Engineer: The target is a transglycosylase SLT domain-containing protein from Acidihalobacter: MEHVPAQVLAGIARVEGGKPGTVRVDANGTRDFGIMQVNSVWLPRLYRRFGITRSALRDNVCANVLAASYVLSRDYRRYGDWWQAVEAYHAGYALGAGVQYATRVMRFAINHGFDASGQILLADAGD

The starting binder is a nanobody, numbered sequentially rather than by an antibody scheme: QVQLQESGGGLVQAGGSLRLSCAASGNTSRLPIMGWYRQAPGKEREFVAAILPGDFTIYADSVKGRFTISRDNAKNTVYLQMNSLKPEDTAVYYCASIGRGYWGQGTQVTVSS

Modelled complex:
């Protein structure tokens, strides 16, 4: 089974400060949903892959965390490390713009037991 | 595909200092977070220090103010400067690539009273 380290997910939830139902509008007009603040650009893929609707992403904790895990897994597969995956979760392809965010997330994760034994993700979908 | 090699451990009297080194070799281009852990006999391995991109540092409370982590990217080497050593610091110290799954073999640090 593919797993994102729980400490990284918890760090993102902590830094984002979202709750079920939380919607924040970004400057580019996209929206961030729920406890993990998953961005609306992912909605077509989340629906195709998991049947996750906009309202489920906004309101359902399990769907929201699954969606965040999917996004992080794709970024980890692309970059090969959790630091850059977390940067990309916040900043997309704007490398370096996510450094402050990733620092906050990874400080939390490390302080809660994240270490070199972090899991290697299994690729569960090529596309 | 990455090997981590610690050095600099040894026996030192309480109040003394040691500098640990961790040299990385192999495919080292993607080691953004490096850290040190330690394990004393009969205890679980515990976090000591980490260095993140931009040279941000994190320390366990028990070593804050006494230990300094740093790195030299040109040499692919991470350092742990350990000052004001206490008998409680006695452990095997491990270098790690945090989040990438690489561990060094460990180096023994023994602090005598």

Analyst: Every structure and every effect on binding here is a computer prediction, not a measurement.

Engineer: What does P53Y in the binder's CDR2 do?

Analyst: Predicted affinity decreases. The proline rests against W83 on a target helix, and with tyrosine the binder has no reliable modelled position. Proline's compact, rigid ring may both fit the tryptophan and hold the loop in shape.

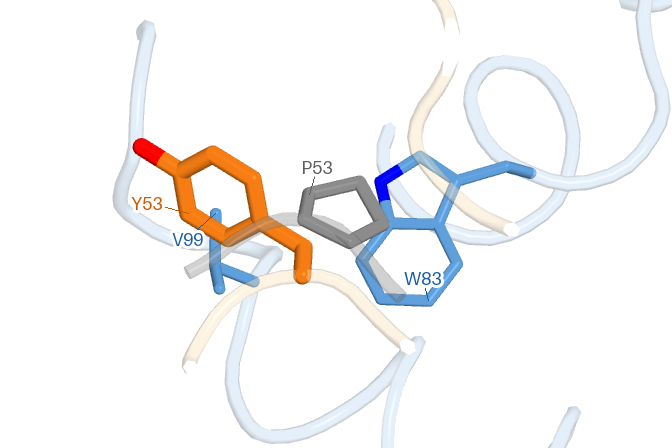
P53Y is shown near target W83 and V99, with the old side chain gray, the new one orange and target residues blue. Here and below, any dashes link polar atoms that lie close in one sampled model; the text follows the consensus of the predictions, so the two can differ.

Engineer: And F56K, in the same loop?

Analyst: Predicted affinity is about the same, so the parent sequence stays. Lysine lies against target T103 as phenylalanine does, suggesting that this contact needs no aromatic ring. Binder P32 loses touch with target D81, and binder L52 with target W83, at no evident net cost.

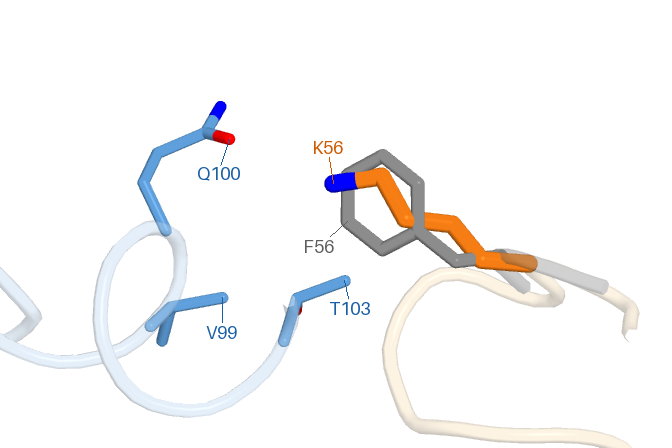
F56K is shown with target V99, Q100 and T103.

Engineer: How does I33K/G99F, spanning CDR1 and CDR3, fare?

Analyst: It comes out far behind in the prediction. In the parent sequence, I33 meets target W83 and M106, while G99 forms a backbone-to-backbone hydrogen bond with target D115. The variant cannot be placed with confidence. Burying a charge or crowding the backbone could be responsible, but the pair does not separate them.

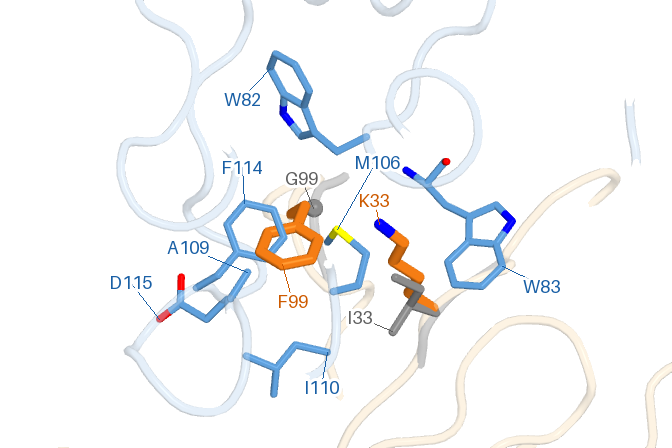
I33K/G99F is laid onto the parent sequence's pose, near target W83, M106 and D115.

Engineer: What about A50G in CDR2?

Analyst: The modelled interface deteriorates sharply. Alanine only grazes target I110, yet glycine leaves no dependable binding arrangement. That contact does not explain so large a loss; extra backbone flexibility is one possibility.

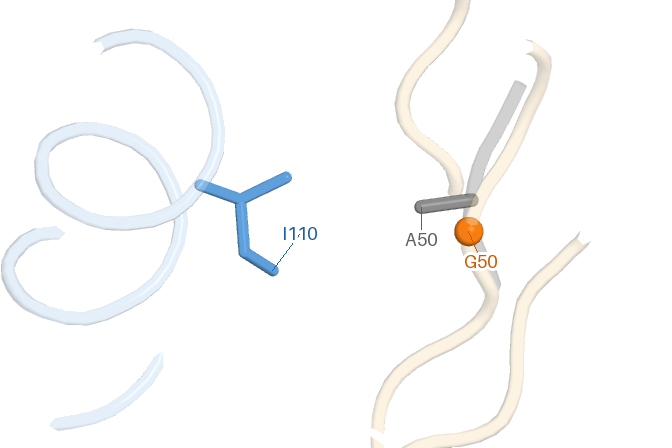
A50G is shown beside target I110.

Engineer: What happens with P32A/G99N?

Analyst: Predicted affinity decreases. Binder P32 in CDR1 normally sits against target D81 and W83, and binder G99 bonds to the backbone of target D115. The variant's placement is uncertain. Alanine may loosen CDR1, or asparagine may fit poorly in CDR3, but neither can be blamed alone.

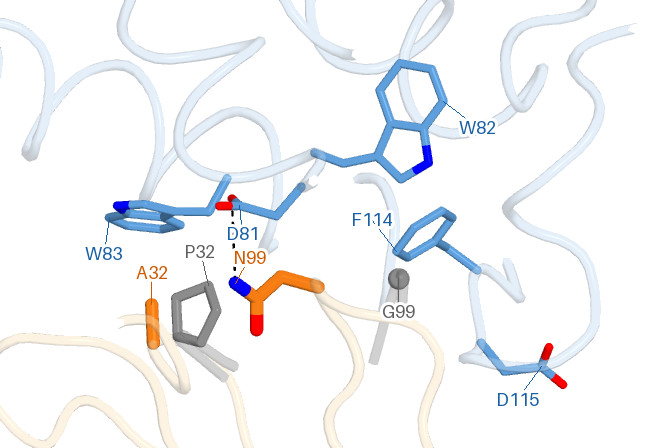
P32A/G99N is shown with target D81, W83 and D115.

Engineer: How does the CDR3 swap I98E do?

Analyst: It falls far behind in the prediction. Isoleucine nestles against target I110, F114 and D115, where a helix gives way to a loop. Glutamate yields no convincing complex, plausibly because it brings a negative charge to a greasy patch beside an aspartate.

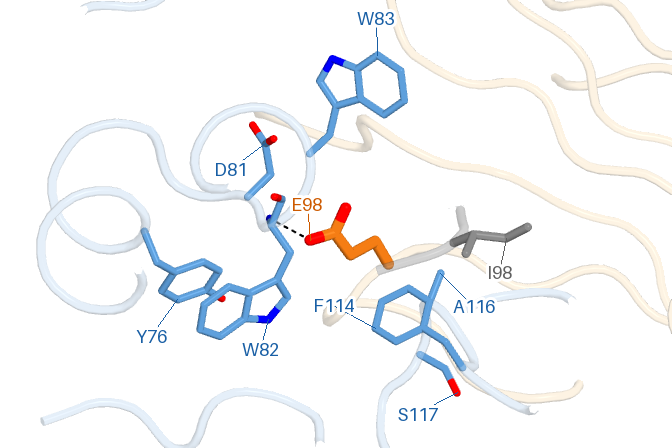
I98E is shown with target W82, W83 and F114.

Engineer: And I98W?

Analyst: Predicted affinity decreases steeply. The isoleucine's contacts with target I110, F114 and D115 have no trustworthy replacement. Tryptophan is hydrophobic too, so size and shape probably matter here as well.

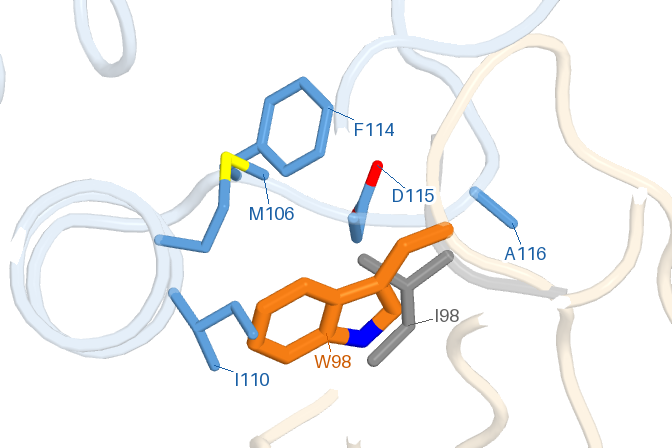
I98W is overlaid on the parent sequence's pose, near target I110, F114 and D115.

Engineer: What does P53Y/I58Y do to CDR2?

Analyst: The modelled interface deteriorates greatly. Binder P53 and I58 originally touch target W83 and R107, respectively, and the variant has no clear docking position. The loss is larger than with P53Y alone, which suggests that tyrosine at 58 adds a penalty, at least in this pairing.

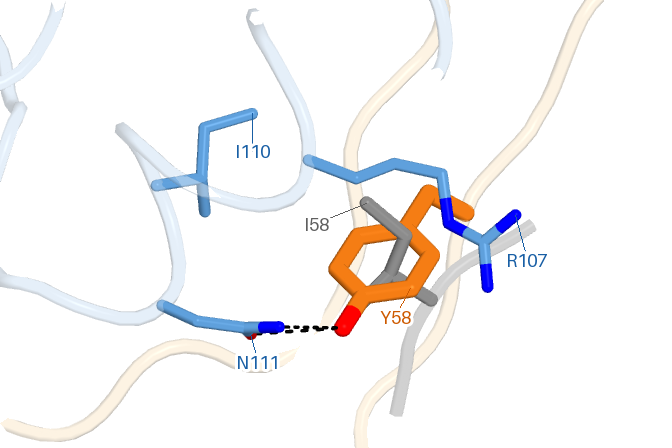
The I58Y swap is shown with target R107, I110 and N111.

Engineer: What about Y102W in CDR3?

Analyst: It comes out about level in the prediction and is not kept. Either ring only brushes target A116, so this position seems peripheral. Binder R30 stops resting against target Y79, with little apparent consequence.

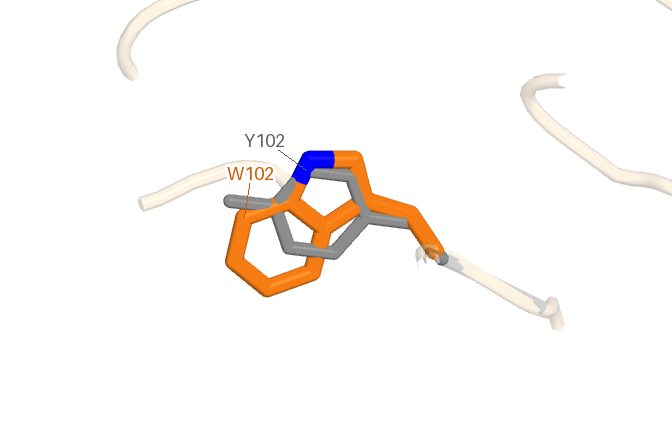
Y102W is shown with no target residue close enough to draw.

Engineer: How does G99Y fare?

Analyst: Predicted affinity decreases greatly. Glycine lets the binder's backbone bond to that of target D115, whereas tyrosine leaves the complex unresolved. A large ring probably obstructs this close approach, which would also fit the I33K/G99F result.

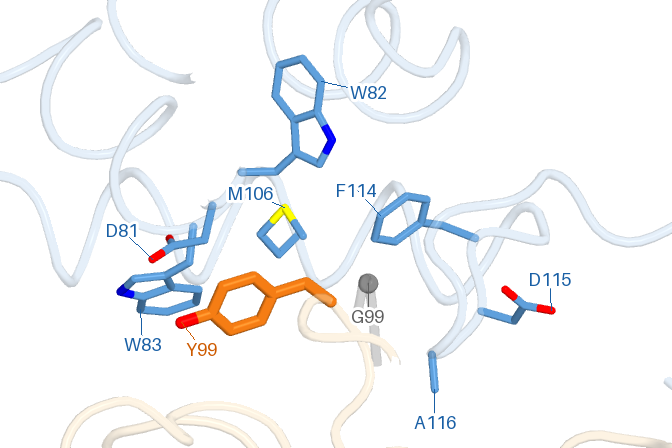
G99Y is shown among target W82, W83, F114 and D115.

Engineer: And R30N/I98K?

Analyst: That variant ends up far behind in the prediction. Binder R30 in CDR1 originally leans on target Y79 and bonds to its backbone, while binder I98 covers target I110, F114 and D115. No new contacts can be assigned reliably. Lysine may suit that nonpolar patch poorly, though its effect cannot be separated from R30N.

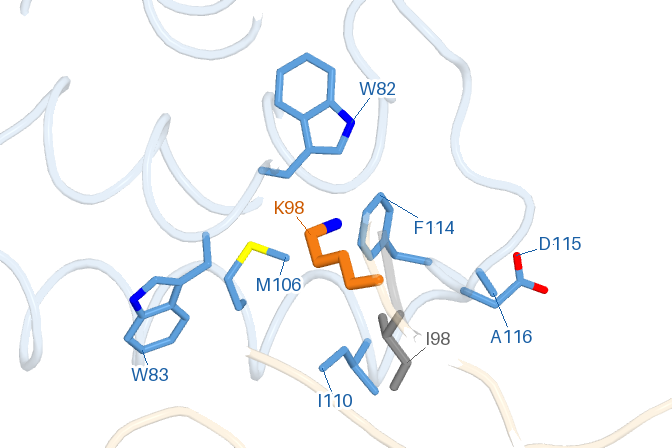
The I98K swap is laid onto the parent sequence's pose, near target I110, F114 and D115.

Engineer: What happens with S29F/L52F, in CDR1 and CDR2?

Analyst: Predicted affinity increases greatly, and this becomes the parent sequence. Leucine at 52 touches target W83 and T103. Phenylalanine keeps both and also reaches M106, R107 and I110, so its broad ring seems to cover the target's helical face more fully. Binder position 29 makes no steady contact before or after.

Elsewhere, binder R30 leaves target Y79 for a salt bridge with E87, binder G99 gains a backbone bond with target W82, and binder R100 loses its bond to the backbone of target G80. The contacts point toward L52F, but this pair alone cannot assign the credit.

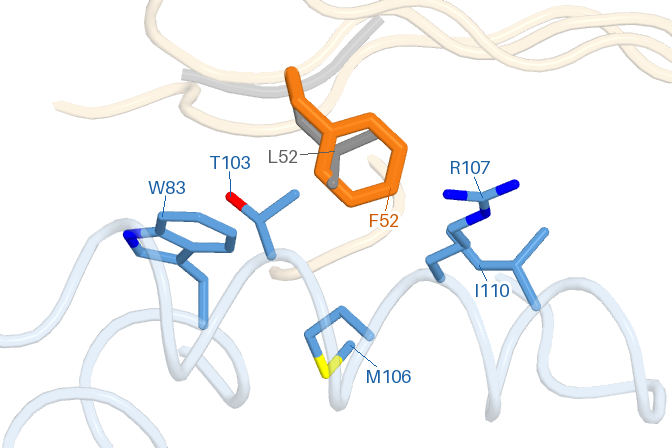
The L52F swap is shown with target W83, T103, M106, R107 and I110.

Engineer: On that new parent sequence, what does I98G do?

Analyst: The modelled interface deteriorates severely. Binder I98 now lies against target I110 and F114 and has a backbone hydrogen bond to target Q119. With glycine, no reliable complex emerges. Removing the side chain probably leaves the hydrophobic patch uncovered and loosens CDR3.

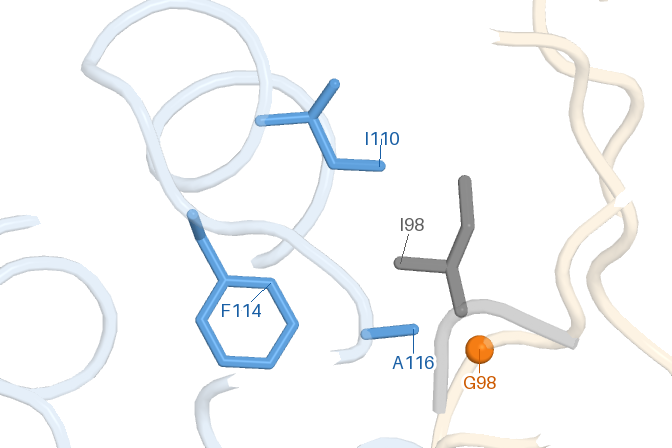
I98G is overlaid on the parent sequence's pose, beside target I110, F114 and A116.

Engineer: And I98T?

Analyst: It also comes out far behind in the prediction, with its placement in doubt. Threonine branches like isoleucine but is smaller and polar, so it likely covers target I110 and F114 poorly. Together, the swaps at 98 suggest a need for a medium-sized, nonpolar side chain.

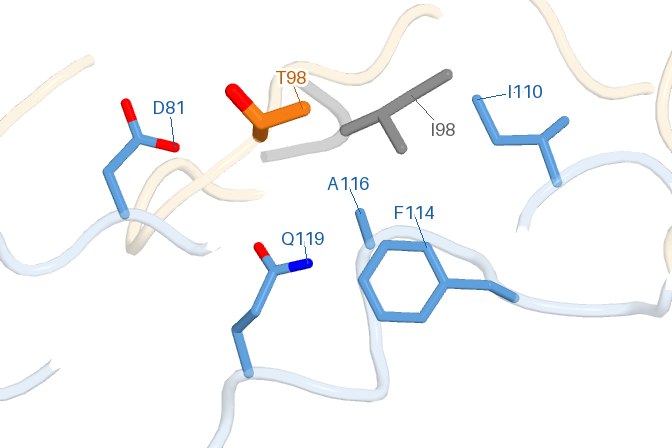
I98T is laid onto the parent sequence's pose, near target I110, F114 and Q119.

Engineer: How does G99S do?

Analyst: The modelled interface improves, and the swap joins S29F/L52F in the parent sequence. Serine keeps glycine's backbone bond with target W82, adds a hydrogen bond to target D81, and tucks against target W82 and W83. It seems small enough to fit while offering the aspartate a hydroxyl. The larger residues at 99 belong to variants without S29F/L52F, so that size comparison is indirect.

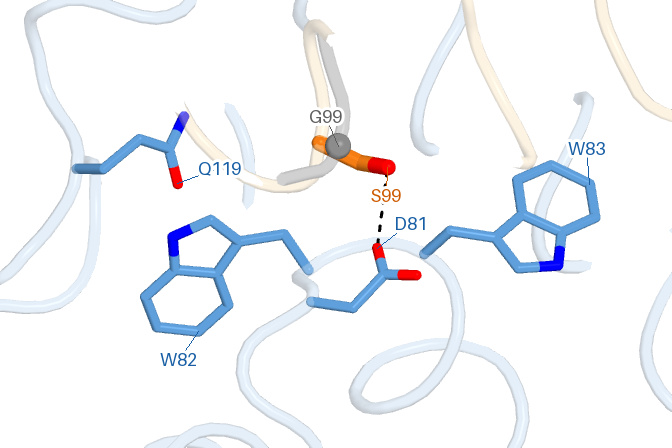
G99S is shown with target D81, W82, W83 and Q119.

Engineer: What about R30H/F52M?

Analyst: Predicted affinity decreases. Arginine at 30 lies along target Q84 and pairs with target E87, whereas histidine only skims target D81 and Q84. Methionine at 52 retains target W83, T103, M106 and R107 but misses I110. Losing the salt bridge, the hydrophobic contact or both could account for the drop.

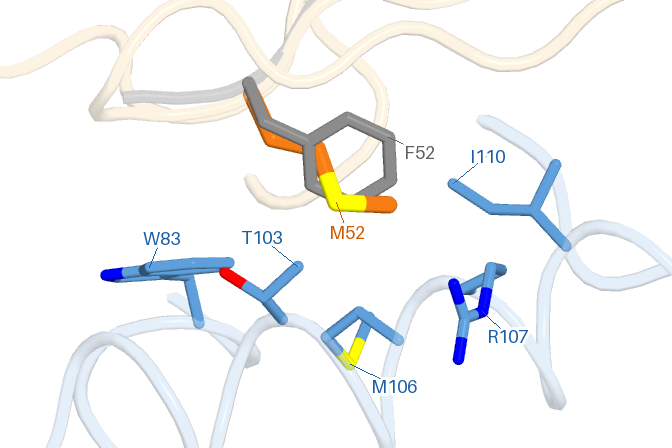
The F52M swap is shown with target W83, T103, M106, R107 and I110.

Engineer: And F52L by itself?

Analyst: It comes out far behind in the prediction. Phenylalanine spans target W83, T103, M106, R107 and I110, while leucine makes only glancing contact with T103, R107 and I110. Binder F29 and S99 are still present, so this isolates a large contribution from F52. Whether F29 helps remains unknown.

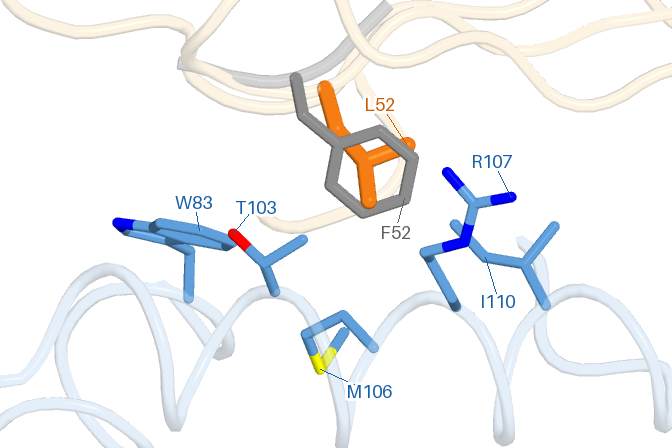
F52L is shown with target W83, T103, M106, R107 and I110.

Engineer: Which design is best overall?

Analyst: S29F/L52F/G99S, which comes out far ahead of the start in the prediction and has a confidently modelled interface: QVQLQESGGGLVQAGGSLRLSCAASGNTFRLPIMGWYRQAPGKEREFVAAIFPGDFTIYADSVKGRFTISRDNAKNTVYLQMNSLKPEDTAVYYCASISRGYWGQGTQVTVSS

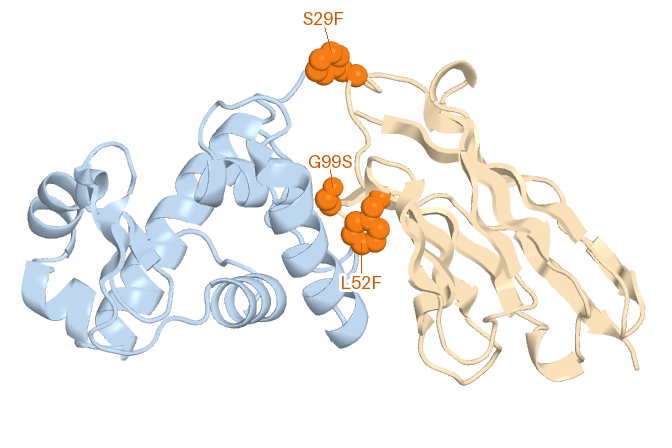
The whole final complex is shown with the target pale blue, the binder pale orange and the side chains that differ from the start as orange spheres.

Engineer: What does this target want from a binder?

Analyst: The predictions favor close hydrophobic coverage of target W83, the helical face from T103 to I110, and neighboring F114. On the binder, that means phenylalanine at 52 and isoleucine at 98, supported by P32, I33, P53 and I58. They also favor a small hydrogen-bond donor, serine, at binder 99 facing target D81, and probably arginine at binder 30 facing target E87. The binder's framework takes part too, though no swap probes it: F47 meets target I110, while Y37 and W103 hold the target loop from F114 to S117.

Binder positions 56 and 102 tolerate lysine and tryptophan, respectively, without predicted gain. The predictions argue against charged, polar, tiny or oversized residues at binder 98, a large ring at 99, leucine at 52, tyrosine at 53 and glycine at 50.